Substitutions in a minibinder against an Ancylostoma SCP domain-containing protein

The target is an SCP domain-containing protein from Ancylostoma.

Target sequence: MASMEKLLLLLTVTLAAAYYTEDGEYIRRHIIVRNSGKCSIARNMRELIDRHHNYLRQKVAHGEEYLGKKFDEQEMCGLVYDCDLERVADQEQQKPGTAAAQKLGVVRFKREYKGSQLSAVQAGLEALVNDNDKLRQMTNPKATRFGCYVRYGRFPPKNVPEVDVVCVYDKKTRRKDAQKPKGDFCYEHFEEGDEESRKCSFYKNAKCLWDLCYVLEEGEEPNAP

Starting minibinder: GLEKLEKLFNEYKEYTEDTEENYKSAEDLEERLKELDKKEEKFMKEYEKYKNSSSEVVKSIIEDWAYVLADAADLKEDYEELKK

In silico complex, binder last:
């Protein structure tokens, strides 16, 4: 009994580590979802995509090295997962250019998979840090909302098992905006005598959560996992 | 057989990117936008040969074309803003 419980716990931790970092505090603090009843992709897939984005953005905000990339510290908005933008991502996947015509940012990738679809999407998202344009879109410090759509199947020309992922962002990133990091990541001190908080400046009423500036509508709250 | 289509696509894309990074003035941007219109016309003329193609390479090119056109539209908006 005790040996089996420890083994199961170890296996659970080992498997989960593929979607978490060793920095520890990541995970259940980064997911805020708008219109969750309208989402169509699986919850665990949506949460994987959200966690990847907001963890990456936290690393960028801190100026930490991550996935072989070096970043400069900066103010960074957190992304609310918006299931209306998920629907736009579905439309974009069917008809490329739909989201761009609405001034929305787009990241799209395909990736072959041999194991779980979740692992393929995770690996695909991580690989995008090597594509400067897509990285800039995923880490646009002023983007505040996004949504993604995921298809599985065999797609031409390779006709092998693939995931096809489209993410749509509320702020399109332009090349001419040669982005220089601005400001510092937000930080709130809650106890008397601590160092002064660092405030969000890009948007009024942004709330600092997990060192990211979340622009929340009334009633939007962090959900416990 | 798709080499010319790809070349025209890349020329348009690269010129759009160069314009976005390097235009010097409203006048320069206006001239560059006229050149973009000419390059767009050349691409569309060549694409006409393939519009009924089932090739996934052609599909991929036209998908990417949609994003580059959106970038060019942003430059047109920049020009309109500079005229104010």
């Amino acid at each position: 009994m005790a040996s089996m419980e420890k083994l199961l716990l170890l296996l659970t931790v080992t498997l989960a580590a593929a979607y978490y970092t060793e920095d520890g505090e990541y995970i259940r603090r980064h997911i805020i979802v708008r219109n969750s009843g309208k989402c169509s992709i699986a919850r665990n897939m949506r949460e994987l995509i959200d966690r990847h984005h907001n963890y990456l953005r936290q690393k960028v905000a801190h100026g930490e090295e991550y996935l072989g990339k070096k970043f400069d510290e900066q103010e960074m908005c957190g992304l609310v997962y918006d299931c209306d933008l998920e629907r736009v991502a579905d439309q974009e996947q069917q008809k490329p250019g739909t989201a761009a015509a609405q001034k929305l940012g787009v990241v799209r990738f395909k990736r072959e998979y041999k194991g779980s679809q979740l692992s393929a999407v995770q690996a695909g998202l991580e690989a995008l840090v090597n594509d400067n344009d897509k990285l800039r879109q995923m880490t646009n410090p002023k983007a505040t909302r996004f949504g993604c759509y995921v298809r599985y199947g065999r797609f031409p020309p390779k006709n092998v098992p693939e995931v096809d992922v489209v993410c749509v962002y509320d702020k399109k990133t332009r090349r001419k905006d040669a982005q220089k990091p601005k400001g510092d990541f937000c930080y709130e001190h809650f106890e008397e005598g601590d160092e002064e908080s660092r405030k969000c400046s890009f948007y009024k009423n942004a709330k600092c959560l997990w060192d990211l500036c979340y622009v929340l509508e009334e009633g939007e709250e962090p959900n416990a996992p | 057989g798709l080499e010319k289509l790809e070349k025209l696509f890349n020329e348009y894309k690269e010129y759009t990117e160069d314009t976005e990074e390097n235009y010097k003035s409203a006048e320069d941007l206006e001239e560059r936008l006229k050149e973009l219109d000419k390059k767009e016309e050349k691409f569309m003329k060549e694409y006409e040969k393939y519009k009924n193609s089932s090739s996934e390479v052609v599909k991929s090119i036209i998908e990417d074309w949609a994003y580059v056109l959106a970038d060019a539209a942003d430059l047109k908006e920049d020009y309109e803003e500079l005229k104010k």

All structures and binding effects described here are computed, not measured.

The mutant E56I+D74W gives a predicted affinity loss against the reference, meaning the best design so far, here the starting sequence. Both substitutions replace acids on binder helix 3 with hydrophobic residues. Neither design docks reliably, so contacts cannot explain the difference.

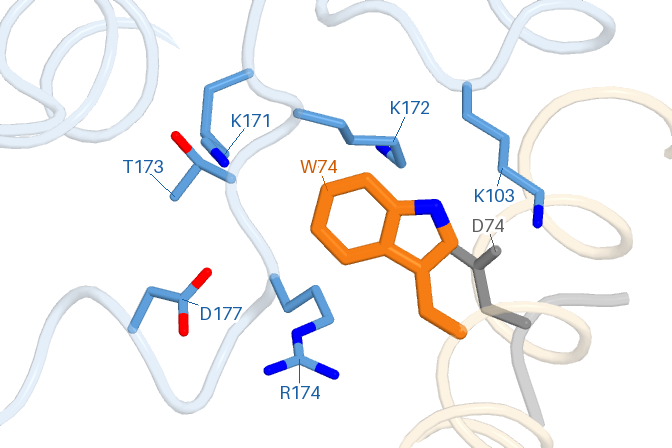
D74W near target K103, K172 and R174, with the old side chain gray, the new one orange and target residues blue, as in all close-ups. Only one of the repeated predictions is pictured each time, with dashes for its possible hydrogen bonds; only those that persist from model to model count as bonds in the text.

For E20Y+E63Q+A70D+L75D, predicted affinity is lower than that of the reference. The mutant adds an aromatic ring to helix 1 and redistributes negative charge along helix 3, but again has no dependable placement to interpret.

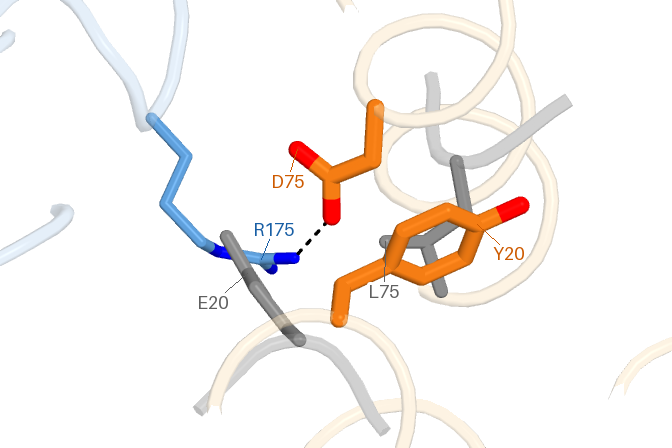
E20Y and L75D with target R175, the old binder laid onto the new pose.

The computed binding outcome for E17Y+A66P is a gain. A defined complex appears, with Y17 on helix 1 lying against target R175 and P66 on helix 3 against target P96. The rings may provide an anchor on each helix, though their contributions cannot be separated. This mutant becomes the reference.

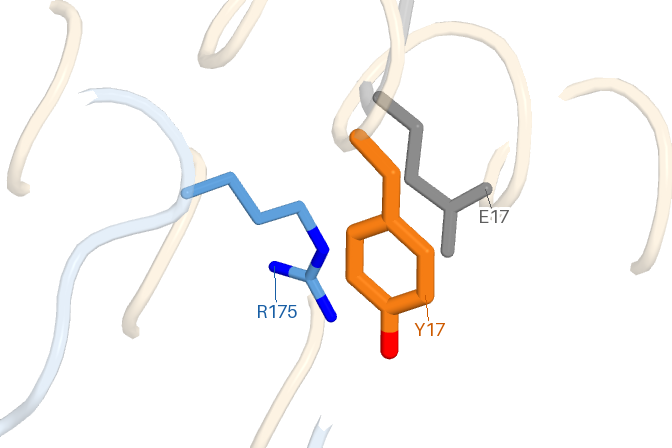
E17Y beside target R175.

Predicted binding after E20D+K59I+Y67R+D74E is greatly improved, and the binder shifts. Y67 had hydrogen-bonded to target E92 and touched P96 and V106, whereas R67 forms a salt bridge with target D133. I59 meets target P157, where lysine had no lasting contact. E74 keeps the aspartate's bridges to target K172 and R174 but not K103, and D20 loses the glutamate's hold on target R174 and R175. Binder K13 now reaches target D133, and binder E14 and Y17 reach R136. This new patch plausibly outweighs the losses, and all four substitutions are retained.

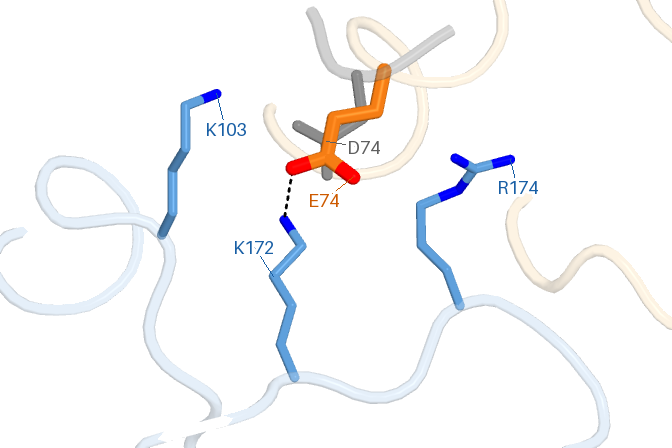
D74E with target K103, K172 and R174.

The mutant E35K+L75V yields a predicted affinity gain. Position 35 on helix 2 makes no stable target contact with either residue, and V75 on helix 3 gives up leucine's marginal contact with target R174. Any benefit is probably indirect: binder D20 now pairs with target R174 and hydrogen-bonds to the R175 backbone, although binder Y17 and D18 lose contacts with that loop. This mutant is the new reference.

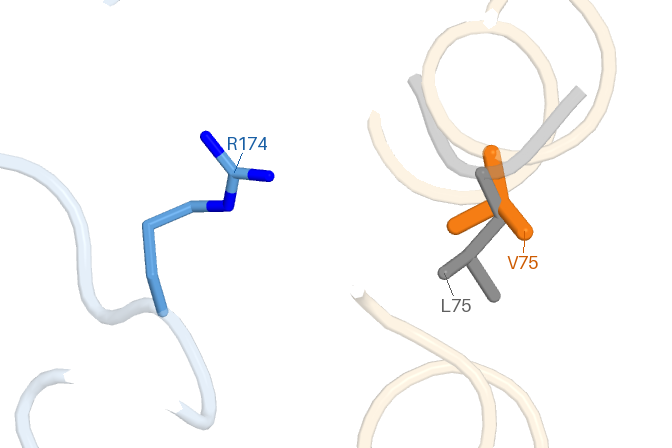
L75V near target R174.

K13N+E21W is predicted to bind less tightly than the reference. On helix 1, N13 reduces a salt bridge with target D133 to a hydrogen bond. W21 trades bridges to target R174 and K176 for packing against R174, R175 and A178 and a backbone hydrogen bond. The added packing apparently fails to repay the lost charge pairing, and the reference stands.

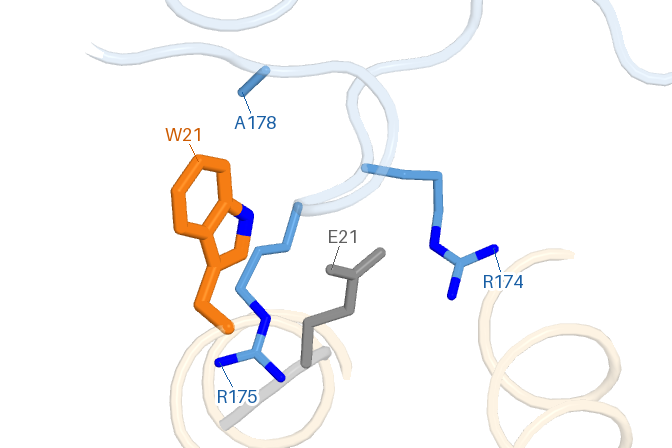
E21W with target R174, R175 and A178, the old binder laid onto the new pose.

For E14I+D18E+E21S, the computed outcome is a large loss, with no reliable complex. Binder E14 had paired with target R136 and binder E21 with target R174 and K176, while D18 only grazed target R175. Stripping acids from helix 1 where it faces these basic residues is a likely cause.

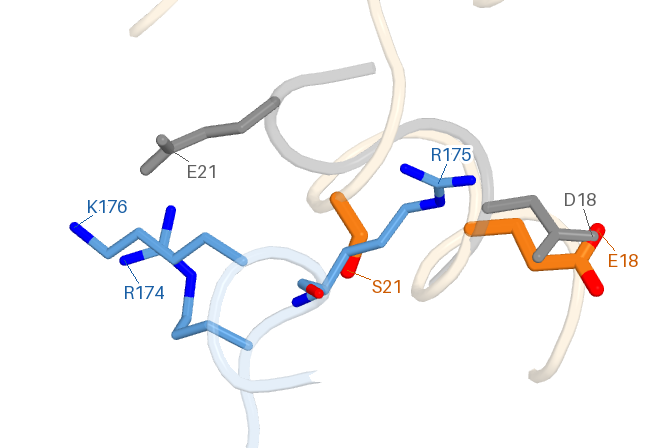
E21S and D18E with target R174, R175 and K176, the mutant laid onto the earlier pose.

After K13L+E56D, predicted binding is sharply reduced and docking becomes uncertain. Leucine cannot reproduce the salt bridge from binder K13 to target D133. Binder E56 had rested on target P157 and paired with K158, close to the like-charged E162; aspartate keeps that charge with less reach. Either substitution could be responsible.

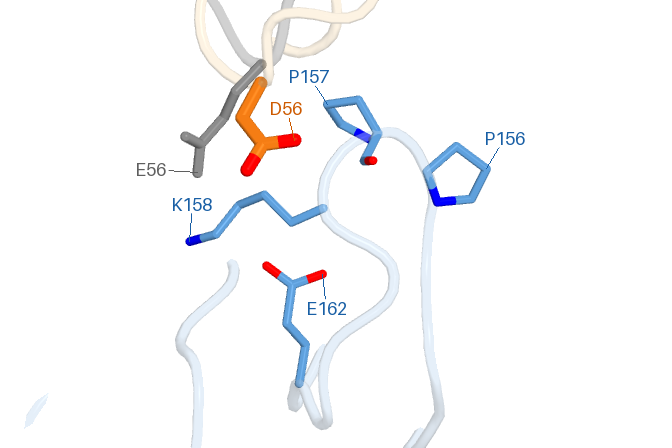
E56D with target P156, P157, K158 and E162, the mutant laid onto the earlier pose.

The mutant D18E+R67Y shows a large predicted affinity loss. E18 makes no persistent contact. Y67 recovers its hydrogen bond to target E92 and still touches V106, but forfeits arginine's bridge to D133. The binder shifts, and its K13, E14 and Y17 leave target D133 and R136. This reverses the earlier gain of that patch, suggesting that R67 helps hold helix 1 there.

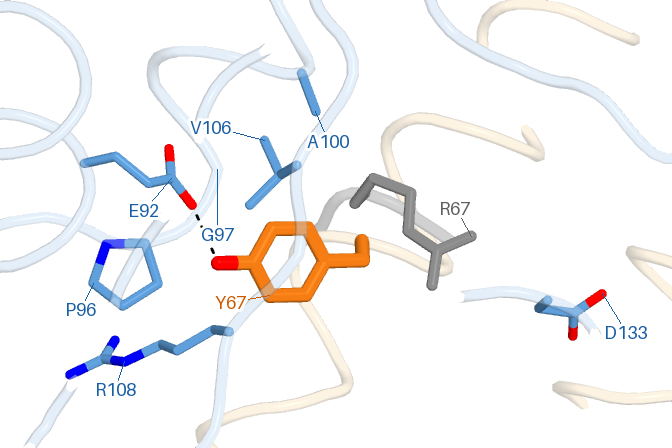
R67Y among target E92, P96, V106 and D133.

Y17D+E56W+D71E has a far lower computed affinity than the reference and no settled placement. The substitutions remove the binder ring lying against target R136 and R175, eliminate the acid paired with target K158, and lengthen the acid paired with target K172. Their individual costs are unresolved.

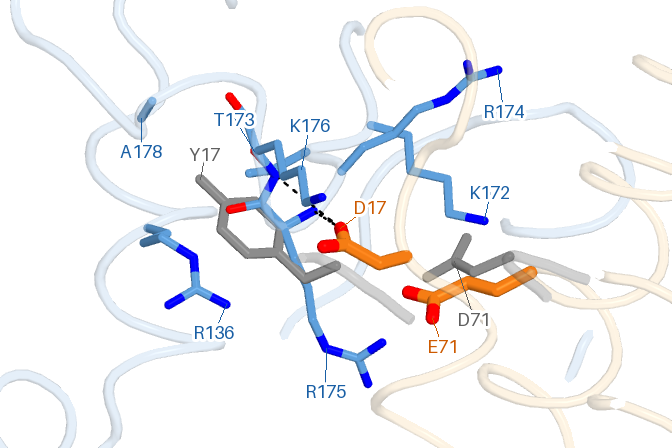
Y17D and D71E with target R136, K172, R174 and R175.

The predicted outcome for S55I+I59L+E74Q is a large loss. I55, in the loop before helix 3, drops serine's faint contact with target P157, while L59 keeps its contact with P157 and adds K158. Neutral Q74 rests on target K103 instead of bridging to K172 and R174. The binder shifts, and its D20 and E21 also lose contacts with that basic loop, consistent with a need for an acid at 74.

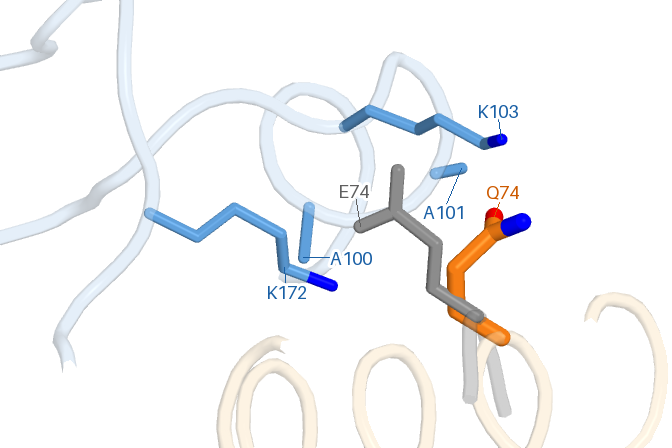
E74Q with target A100, K103 and K172, the old binder laid onto the new pose.

Modelled binding after Y17D+D20Y+N22D+E56G is much reduced, and no dependable complex forms. In the reference, binder Y17, D20 and N22 all touch target R175, and D20 also pairs with R174. Moving the ring and acids around evidently does not preserve this fit, although G56 also removes the side chain that met target P157 and K158.

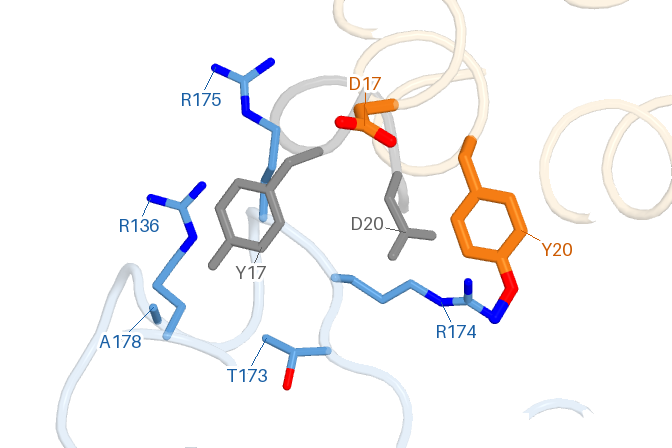
Y17D and D20Y with target R136, R174 and R175.

The mutant E21Q+E56H+E63Y+E74A produces a large predicted affinity loss and cannot be placed reliably. Each replaced glutamate had basic partners on the target: R174 and K176 for E21, K158 for E56, R108 and K110 for E63, and K172 and R174 for E74. Losing charge pairing across the interface probably accounts for the result.

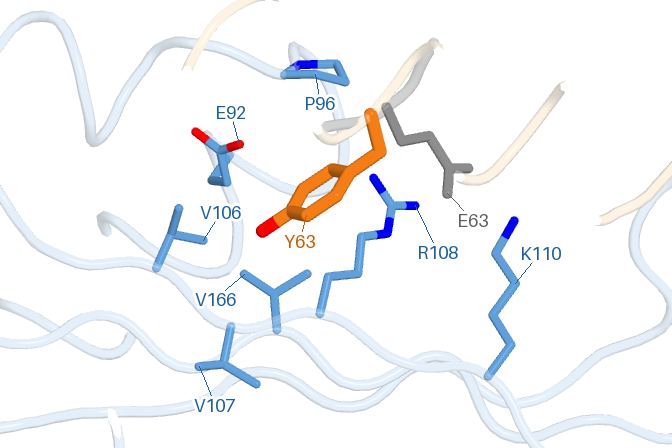
E63Y with target P96, R108 and K110, the mutant laid onto the earlier pose.

For Y15F+D18E+D20E+R67Y, predicted affinity is far below that of the reference. F15 and E18 make no lasting target contact, and E20 pairs with target R174 and R175. Y67 again turns to target E92, and helix 1 again loses target D133 and R136 as the binder shifts. The repetition implicates R67Y, although D18E accompanies it both times.

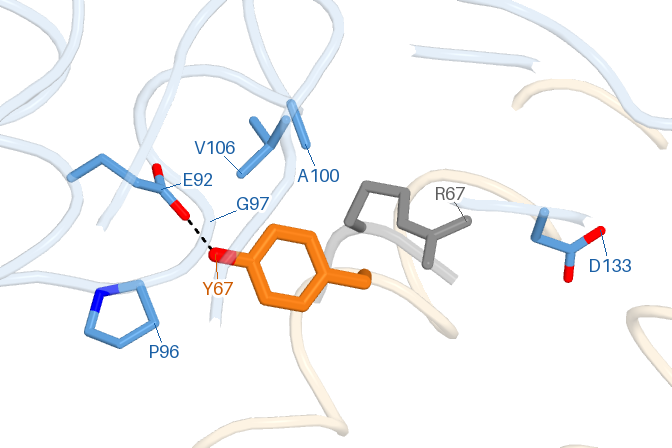
R67Y with target E92, P96, V106 and D133.

The computed outcome for Y17Q+D78R is a large loss, with a different binding arrangement. Q17 still touches target R175 but lacks tyrosine's contact with R136. On helix 3, D78 had lightly touched target R174, while R78 finds no partner. The missing ring and a positive charge near the basic loop may both contribute.

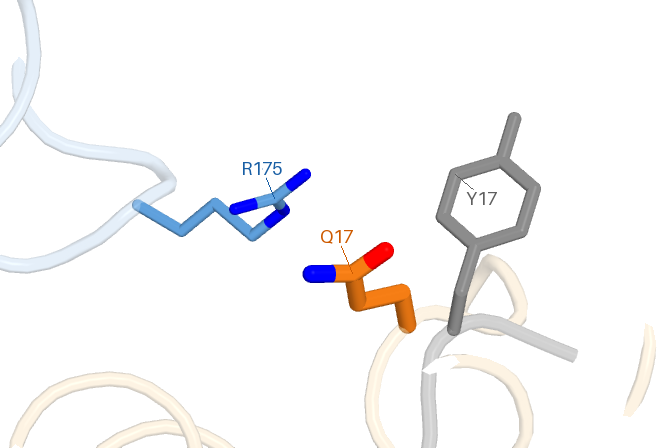
Y17Q beside target R175, the old binder laid onto the new pose.

Predicted binding after S54E+E56K+A73E is improved. Position 54, in the loop, only brushes target P157 with either residue, and position 73 on helix 3 has no stable contact. K56 stays against target P157 but exchanges the bridge to K158 for bridges to E112 and E162. It now sits near the like-charged K158, yet the acidic partners plausibly compensate. Binder Y23 gains contact with target R175, while binder Y17 and E21 lose contacts with that loop. The mutant becomes the reference.

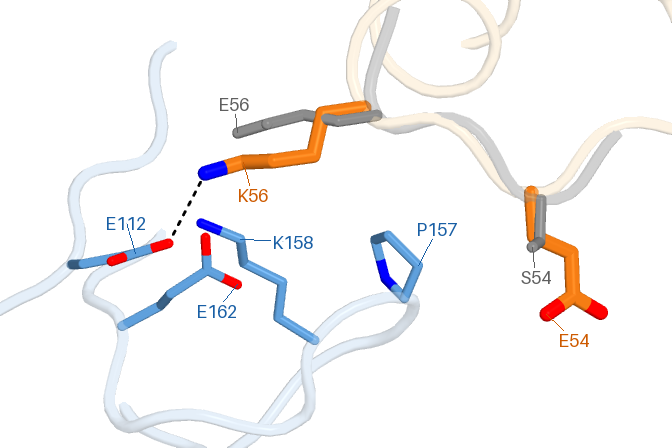
E56K and S54E with target E112, P157, K158 and E162.

The mutant E54I+S55V+E63R gives a large predicted affinity loss and no trustworthy placement. The replaced loop residues had little contact with target P157, whereas binder E63 lay against target P96 and paired with R108 and K110. Arginine would face those positive charges, making repulsion the likeliest explanation. The reference stands.

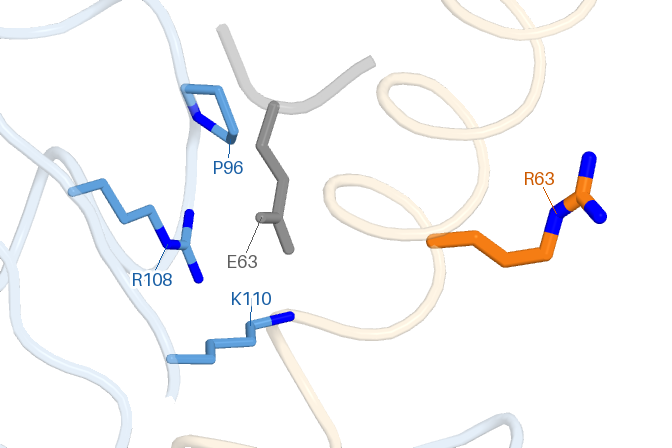
E63R with target P96, R108 and K110, the mutant laid onto the earlier pose.

The best design overall combines E17Y+A66P, E20D+K59I+Y67R+D74E, E35K+L75V and S54E+E56K+A73E. Its modelled interface is well defined, and its predicted binding is far better than at the start.

Final minibinder: GLEKLEKLFNEYKEYTYDTDENYKSAEDLEERLKKLDKKEEKFMKEYEKYKNSESKVVISIIEDWPRVLADAEEVKEDYEELKK

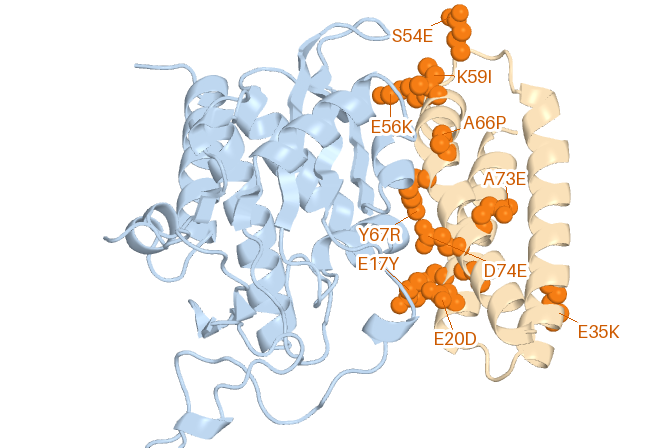
The final complex, with the target pale blue, the binder pale orange and side chains that differ from the start as orange spheres.

The predictions favor a binder whose helices 1 and 3 match the target's charges patch by patch, although no substitution was tested alone. Acids suit the basic sites: binder E14 at target R136, E63 at R108 and K110, and D20, D71, E74 and D78 along K172 and R174, with E74 also reaching K103. Long positive side chains suit the acidic sites: binder K13 and R67 at target D133, and K56 at E112 and E162. Rings supply packing, with binder Y17 on target R136, Y23 on R175, and P66 on P96 and G97.

The predictions disfavor neutralizing binder positions 13, 14 or 74, neutralizing or reversing the charge at 63, replacing Y17 with aspartate or glutamine, and returning R67 to tyrosine. Trading charged interface residues for hydrophobic ones repeatedly accompanies weaker computed binding.